Minibinder variants against the transcriptional regulator MraZ

A leucine marks the middle of this site on MraZ from Cyclobacteriaceae, with acidic residues along the helix to one side and alanines and tyrosines to the other. A nearby strand completes the surface. The binder has 74 residues and forms two helices joined by a loop.

Target sequence: MGVFTGDYICKLDAKGRLVLPARLKASLPESPSNELYLRKGLENCLVLRTHLEAKKEYSLLANLDATDERVRDFQRAYFRREVIVEMDSAGRILIPKNLLLYAKLEDSASVIGIGTRIEIWNTESLDAREEAALGNYAAMYSEFMGKNG

Starting binder: GKLSQPELQRAFAEFDRIRQSIVSEYMEQVEEIREANGGELTPEVKAEMEALYQEALKPYRALNAARQRVVKAN

Computed backbone of the complex, before any changes:
């Protein structure tokens, strides 16, 4: 299984179809299924990943204590935010209108590879987010990659 | 005129290379300050790190503005 990397710009057609960049497509595992899992991100972006990666997320959700009402509300919200898309022979996926609106996508999108997932963003929104995050990167690196836990 | 898809992707690849260079230089400078101070985050060290961030942010924002103009034009 490959690693998704890179920063690409993709056109969206009038129906909301997006052609995955060739390098991202080449990083997909060999599989008879062309299904990918698309959901709303925690930021106003979309998250696209393989079945295997989606299953890891589902396992985390299943391990939450569902006797807690907030957990049940979260689980419902999570799955209402997800759709399975099929990539066609041309490498296109169809993004539903409600997800296009959520991510503020019109005729183009920035598509970025982030290891095990692909994110789809309004370019201006992505740039603003990364600008804000730059100043904290050294501290976040120490916290997340160090043994401060 | 509008860029072709391959031209557009090449422009974005170049923006990414430039952005990575800005970030790498900034991170090297931050690490130099941390090493020189034994990892201690005194008010003086934090002020130096903030100044480095503000200097890195200038070309970073200029790059993003150029990226957004390319998107808007195509």

All structures and changes in binding described here are predicted, and none is measured. Each trial mutates the reference, meaning the best binder so far, and is compared with it.

Trial 1. Tyr26 to Ile in helix 1, with Tyr60 to Ala in helix 2, ranks far worse than the starting design. In that reference, Tyr26 rests against target Leu134, and Tyr60 covers target Glu131 and Leu134. The variant cannot be placed reliably, so its contacts are unknown. Stripping both rings from around the leucine is a plausible cause, though their shares cannot be separated.

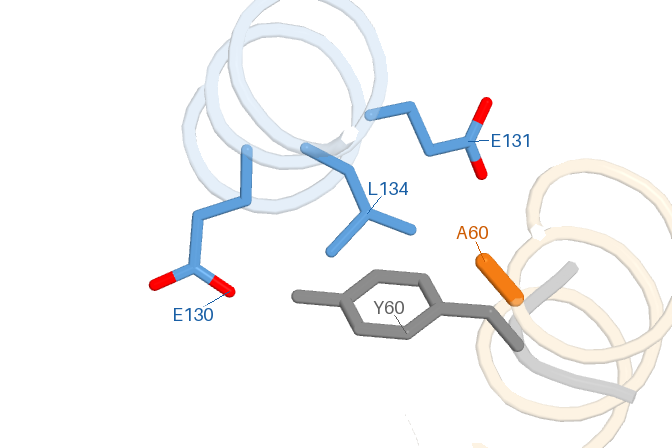
Tyr60 to Ala, with the old side chain gray, the new one orange, and target Glu130, Glu131 and Leu134 blue. In every panel, a dashed line is a polar contact in that particular model; the text goes by what most predictions agree on, which may be fewer bonds.

Trial 2. Met27 to Tyr in helix 1 and Leu57 to Arg in helix 2 are together expected to give a weaker binder, so the reference stays. Met27 lies against target Tyr137 and Ala138, and Leu57 against target Glu131. Both replacements are larger, but the modelled complex is too uncertain to show whether either fits.

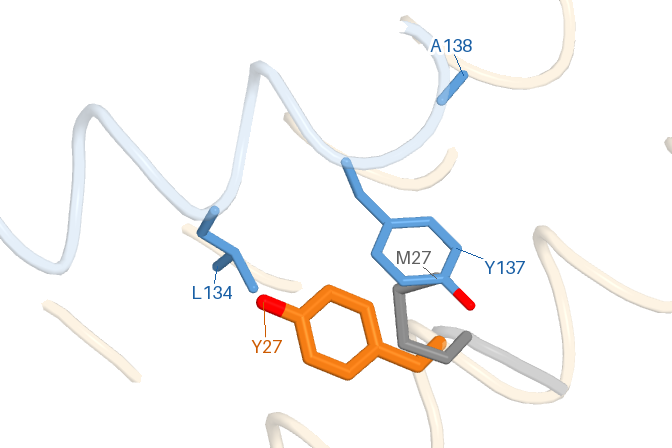
Met27 to Tyr, with target Leu134, Tyr137 and Ala138.

Trial 3. Val71 to Ile, near the end of helix 2, ranks better and becomes the reference. Valine touches target Ile9 and Thr123, while isoleucine keeps only Ile9, and the binder shifts. Binder Val23 now meets target Leu134, binder Tyr26 hydrogen bonds to that leucine's backbone, and binder Met49 reaches target Ala138. In exchange, binder Gln9 loses its bond to the target Ile9 backbone, and binder Phe12 leaves target Asp7 and Tyr8. The gain may come from this reseating along the target helix.

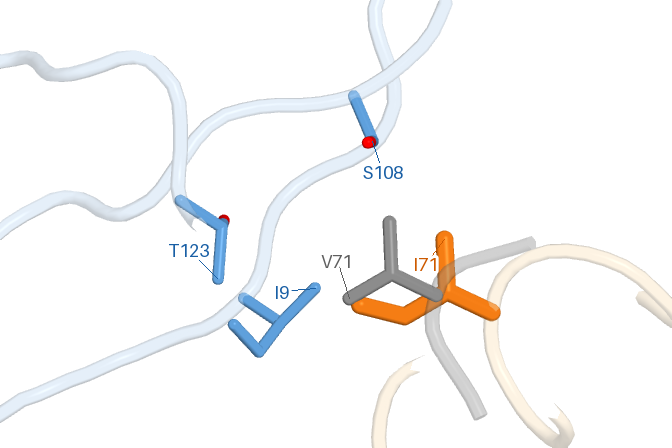
Val71 to Ile, with target Ile9, Ser108 and Thr123.

Trial 4. Tyr26 to Phe with Met27 to Lys, neighbours in helix 1, is far inferior by the score and is dropped. Phenylalanine still touches target Leu134 and adds Tyr137, but lacks the hydroxyl that bonds to the Leu134 backbone. Lysine lies against target Tyr137 as methionine does. Elsewhere, binder Arg19 and Glu31 gain polar contacts, while binder Tyr60 loses its packing against target Glu130. The missing backbone bond is a reasonable suspect, although this pair does not isolate it.

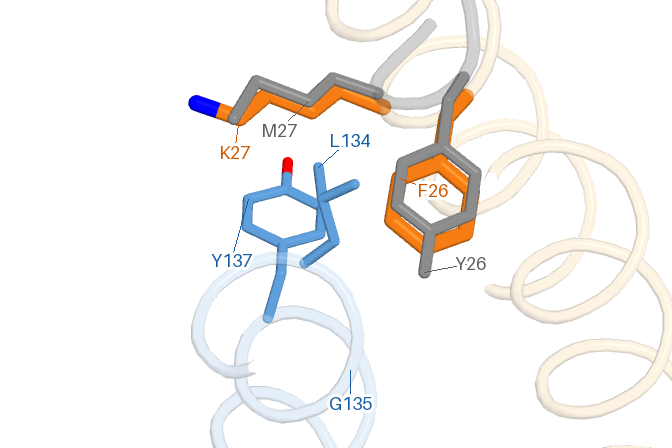
Tyr26 to Phe and Met27 to Lys, with target Leu134, Gly135 and Tyr137.

Trial 5. With Asn64 to Val in helix 2, the design is expected to be a stronger binder, and the mutation is carried forward. Either side chain sits against target Asp127. The new contacts lie elsewhere: binder Arg19 settles against target Glu130, and binder Gln68 hydrogen bonds to target Glu124. Valine may help by filling the same space without the cost of taking an amide out of water.

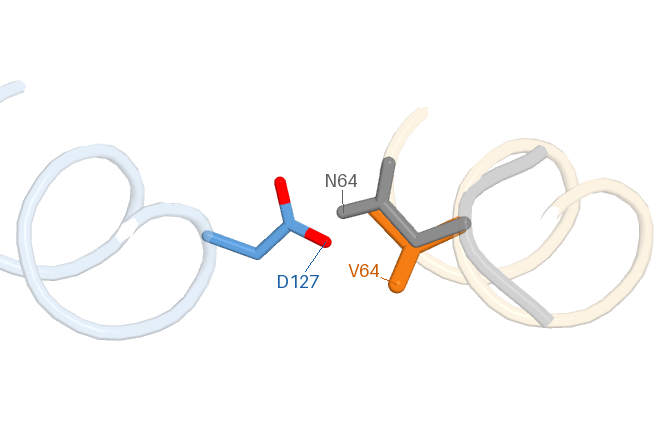
Asn64 to Val, with target Asp127.

Trial 6. Tyr60 to Gln in helix 2 ranks far worse, and tyrosine stays. Its ring lies across target Glu130 and Glu131, and it hydrogen bonds to Glu130 and the backbone of target Asp127. Glutamine only grazes Glu130. Binder Arg19 also loses its packing there, and binder Glu31 parts from target Tyr137. This acidic stretch seems to need a broad ring with a polar tip, which a shorter, flexible amide cannot imitate.

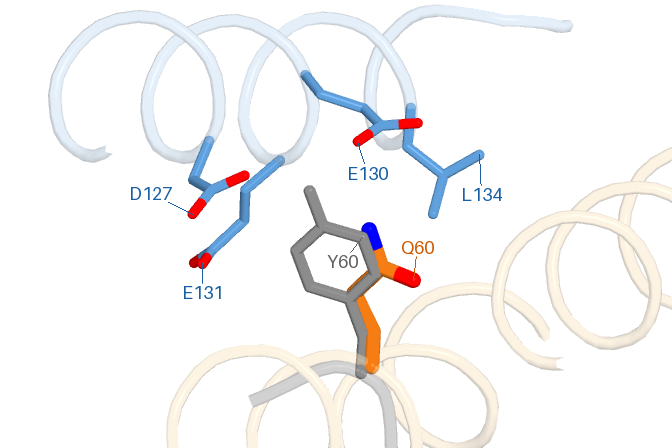
Tyr60 to Gln, with target Asp127, Glu130, Glu131 and Leu134.

Trial 7. Phe12 to Tyr and Arg34 to Leu, toward opposite ends of helix 1, are together superior by the score, and both enter the reference. Either ring at position 12 touches target Ile9. Arg34 lies along target Tyr141 and hydrogen bonds to Ser142, whereas leucine nestles against target Ala138 and Tyr141. Nearby, binder Glu35 gains a hydrogen bond to target Tyr141, the binder Gly39 backbone bonds to target Ser142, and binder Leu41 reaches target Ala139. A compact nonpolar residue plausibly suits this patch, but the credit belongs to the pair.

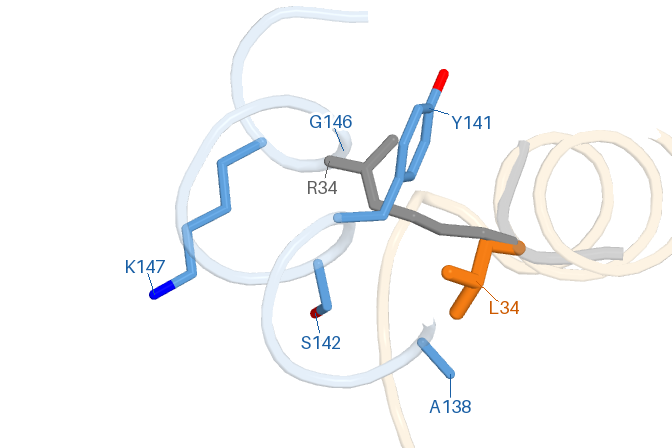
Arg34 to Leu, with target Ala138, Tyr141, Ser142, Gly146 and Lys147.

Trial 8. Leu41 to Phe, in the loop, ranks about level with the reference and is not adopted. Leucine touches target Ala138, Ala139 and Ser142. The ring keeps Ala138 and Ser142, while the bond from binder Gly39 to that serine disappears. Extra bulk here appears to buy nothing.

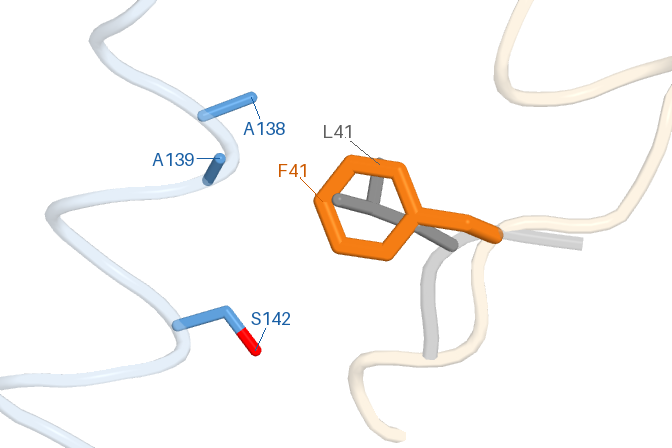
Leu41 to Phe, with target Ala138, Ala139 and Ser142.

Trial 9. Leu34 to Tyr in helix 1, with Arg67 to Trp in helix 2, is expected to be a much weaker binder and is set aside. Tyr34 keeps target Tyr141 but trades Ala138 for Ser142 and Gly146, and the binder loop loses contacts. Trp67 touches target Ile9 as arginine does, but cannot form the salt bridge to target Asp127. New hydrogen bonds from binder Leu3 and Gln5 to the target strand do not compensate. The lost charge pair may matter, though either mutation could be responsible.

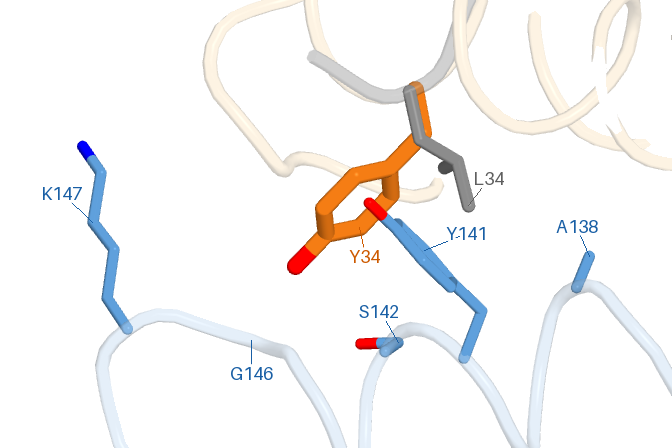
Leu34 to Tyr, with target Ala138, Tyr141, Ser142, Gly146 and Lys147.

Trial 10. Glu35 to Met in helix 1 and Glu40 to Tyr in the loop leave the score essentially unchanged, and neither is kept. Methionine replaces a hydrogen bond to target Tyr141 with a glancing contact, and position 40 only brushes target Ser142 in either form. The Glu35 bond therefore looks dispensable.

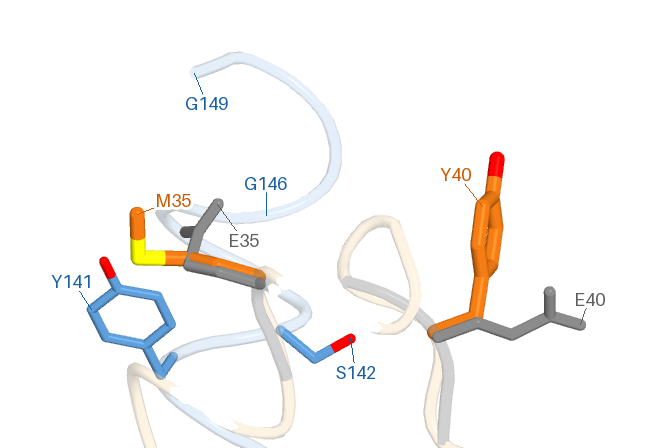
Glu35 to Met and Glu40 to Tyr, with target Tyr141, Ser142, Gly146 and Gly149.

Trial 11. Met27 to Lys, now alone, ranks about the same, so methionine remains. Both lie against target Tyr137, lysine presumably through the hydrocarbon part of its chain. This tolerance points to Tyr26 to Phe as the costly mutation in trial 4, with the caveat that the reference has changed since then.

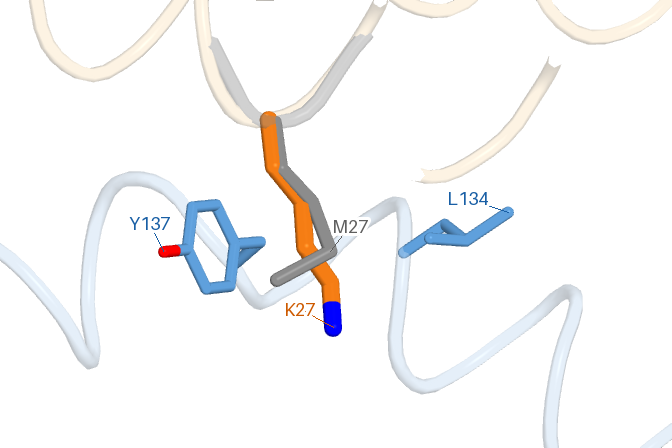
Met27 to Lys, with target Leu134 and Tyr137.

Trial 12. Glu40 to Ser is expected to bind about as well as the reference, which stands. Glutamate makes only a faint contact with target Ser142, and serine has no consistent partner. This loop side chain seems to contribute little to the interface.

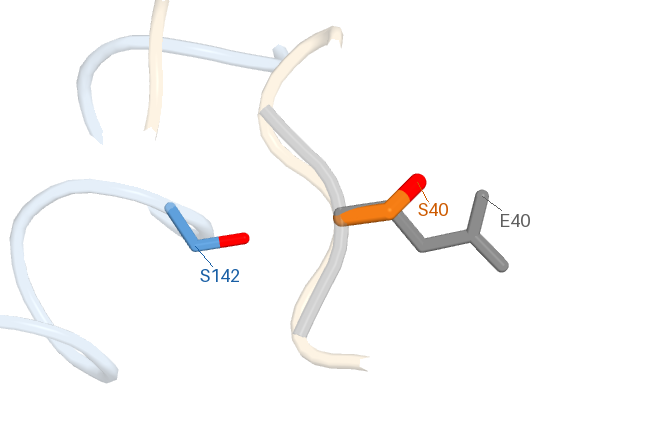
Glu40 to Ser, with target Ser142.

Trial 13. Leu41 to Gln is neither superior nor inferior by the score, and leucine stays. Glutamine exchanges packing against target Ala138, Ala139 and Ser142 for a hydrogen bond to Ser142, while binder Gly39 loses its own bond to that residue. Since phenylalanine is also tolerated, this loop position appears to have no strong chemical preference.

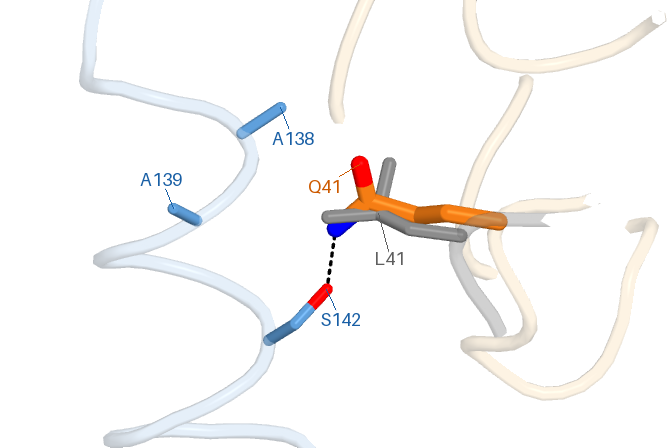
Leu41 to Gln, with target Ala138, Ala139 and Ser142.

Trial 14. Leu34 to Phe ranks alongside the reference without replacing it. The ring gives up target Ala138 and touches Tyr141, Ser142 and Gly146, just as tyrosine does in trial 9, and the same loop contacts disappear. That makes Arg67 to Trp the likelier cause of the earlier drop, although an effect of the tyrosine hydroxyl is not excluded.

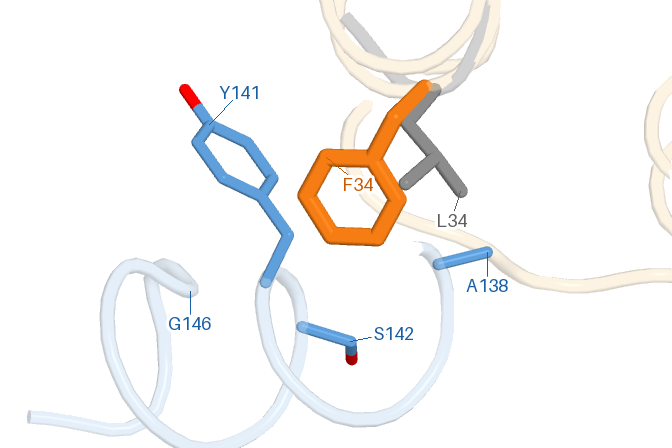
Leu34 to Phe, with target Ala138, Tyr141, Ser142 and Gly146.

Trial 15. Arg61 to His in helix 2 makes no clear difference to predicted binding and is not retained. A salt bridge to target Glu131 becomes a hydrogen bond and close packing with the same residue, while binder Tyr60 loses contact with target Glu131 and Leu134. A hydrogen bonding partner may be enough at position 61.

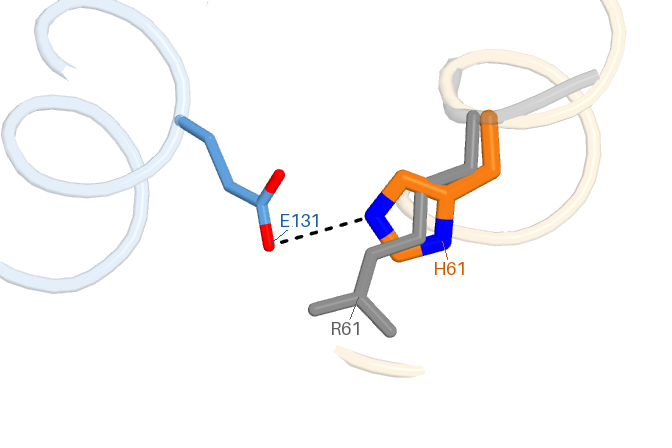
Arg61 to His, with target Glu131.

Trial 16. Gln68 to Asn in helix 2 is about equal by the score, so glutamine stays. Glutamine rests against target Glu124 and hydrogen bonds to it, whereas the shorter amide only skims target Thr123 and Asp127. Binder Tyr60 also slips off target Glu131. The bond to Glu124 seems to add little, perhaps because water can replace it.

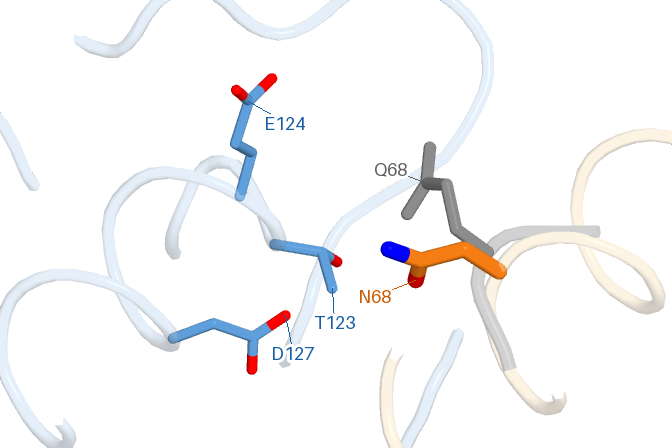
Gln68 to Asn, with target Thr123, Glu124 and Asp127.

Trial 17. Glu31 to Ala in helix 1 ranks much the same and is not carried forward. Glutamate hydrogen bonds to target Tyr137 and lies against both it and Tyr141. Alanine keeps only Tyr141, but binder Tyr26 now touches target Tyr137, which may offset the loss.

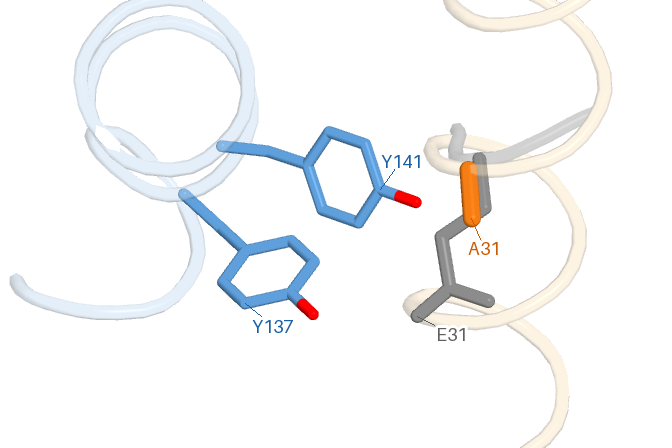
Glu31 to Ala, with target Tyr137 and Tyr141.

Trial 18. Glu31 to Gln, with Lys72 to Arg near the end of helix 2, is expected to bind comparably, and the reference holds. Glutamine reproduces the contacts of glutamate with target Tyr137 and Tyr141, suggesting that they need no charge. Arg72 just reaches target Glu124, where lysine has no lasting contact.

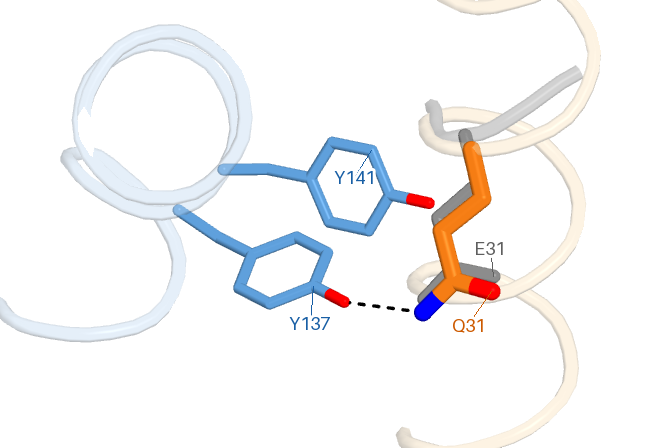
Glu31 to Gln, with target Tyr137 and Tyr141.

Trial 19. Asp16 to Ser in helix 1 and Leu57 to Ile in helix 2 together rank about even, and neither is adopted. Serine removes a negative charge close to target Asp7, and isoleucine meets target Glu131 as leucine does. Binder Arg67 gains a salt bridge to target Asp7, and binder Arg61 settles against target Glu131. These changes look favorable, so the contacts do not explain the flat result.

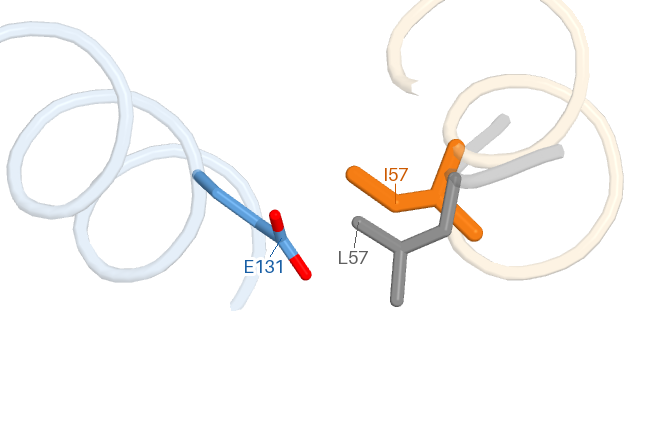
Leu57 to Ile, with target Glu131.

The best design is the reference from trial 7, which carries Phe12 to Tyr, Arg34 to Leu, Asn64 to Val and Val71 to Ile. It ranks far better than the start, and its interface is predicted with confidence.

Final binder: GKLSQPELQRAYAEFDRIRQSIVSEYMEQVEEILEANGGELTPEVKAEMEALYQEALKPYRALVAARQRVIKAN

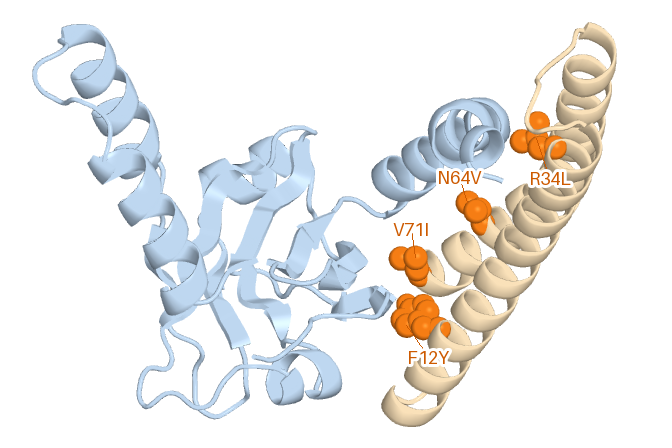
The final complex, with the target pale blue, the binder pale orange, and side chains that differ from the start as orange spheres.

The predictions favor a binder that holds the target helix around Leu134 with tyrosines at positions 26 and 60, each combining ring packing with a hydrogen bond to the target backbone. The evidence is direct for Tyr60 and inferred for Tyr26. Binder Arg67 probably matters as the partner of target Asp127. Binder Arg19 bridges target Asp7 and Glu130, but is untested.

Around this core, the predictions favor branched nonpolar side chains: valine at binder position 64 against target Asp127, and isoleucine at 71 against target Ile9. Leucine at 34, facing target Ala138 and Tyr141, is favored jointly with tyrosine at 12, and phenylalanine at 34 serves about as well. Binder positions 16, 31, 35, 40, 41, 61, 68 and 72 accept the substitutions tried without improving. The changes to avoid, on predicted binding, are replacing either central tyrosine, combining Tyr27 with Arg57, and probably giving up the positive charge at 67 for a bulky ring.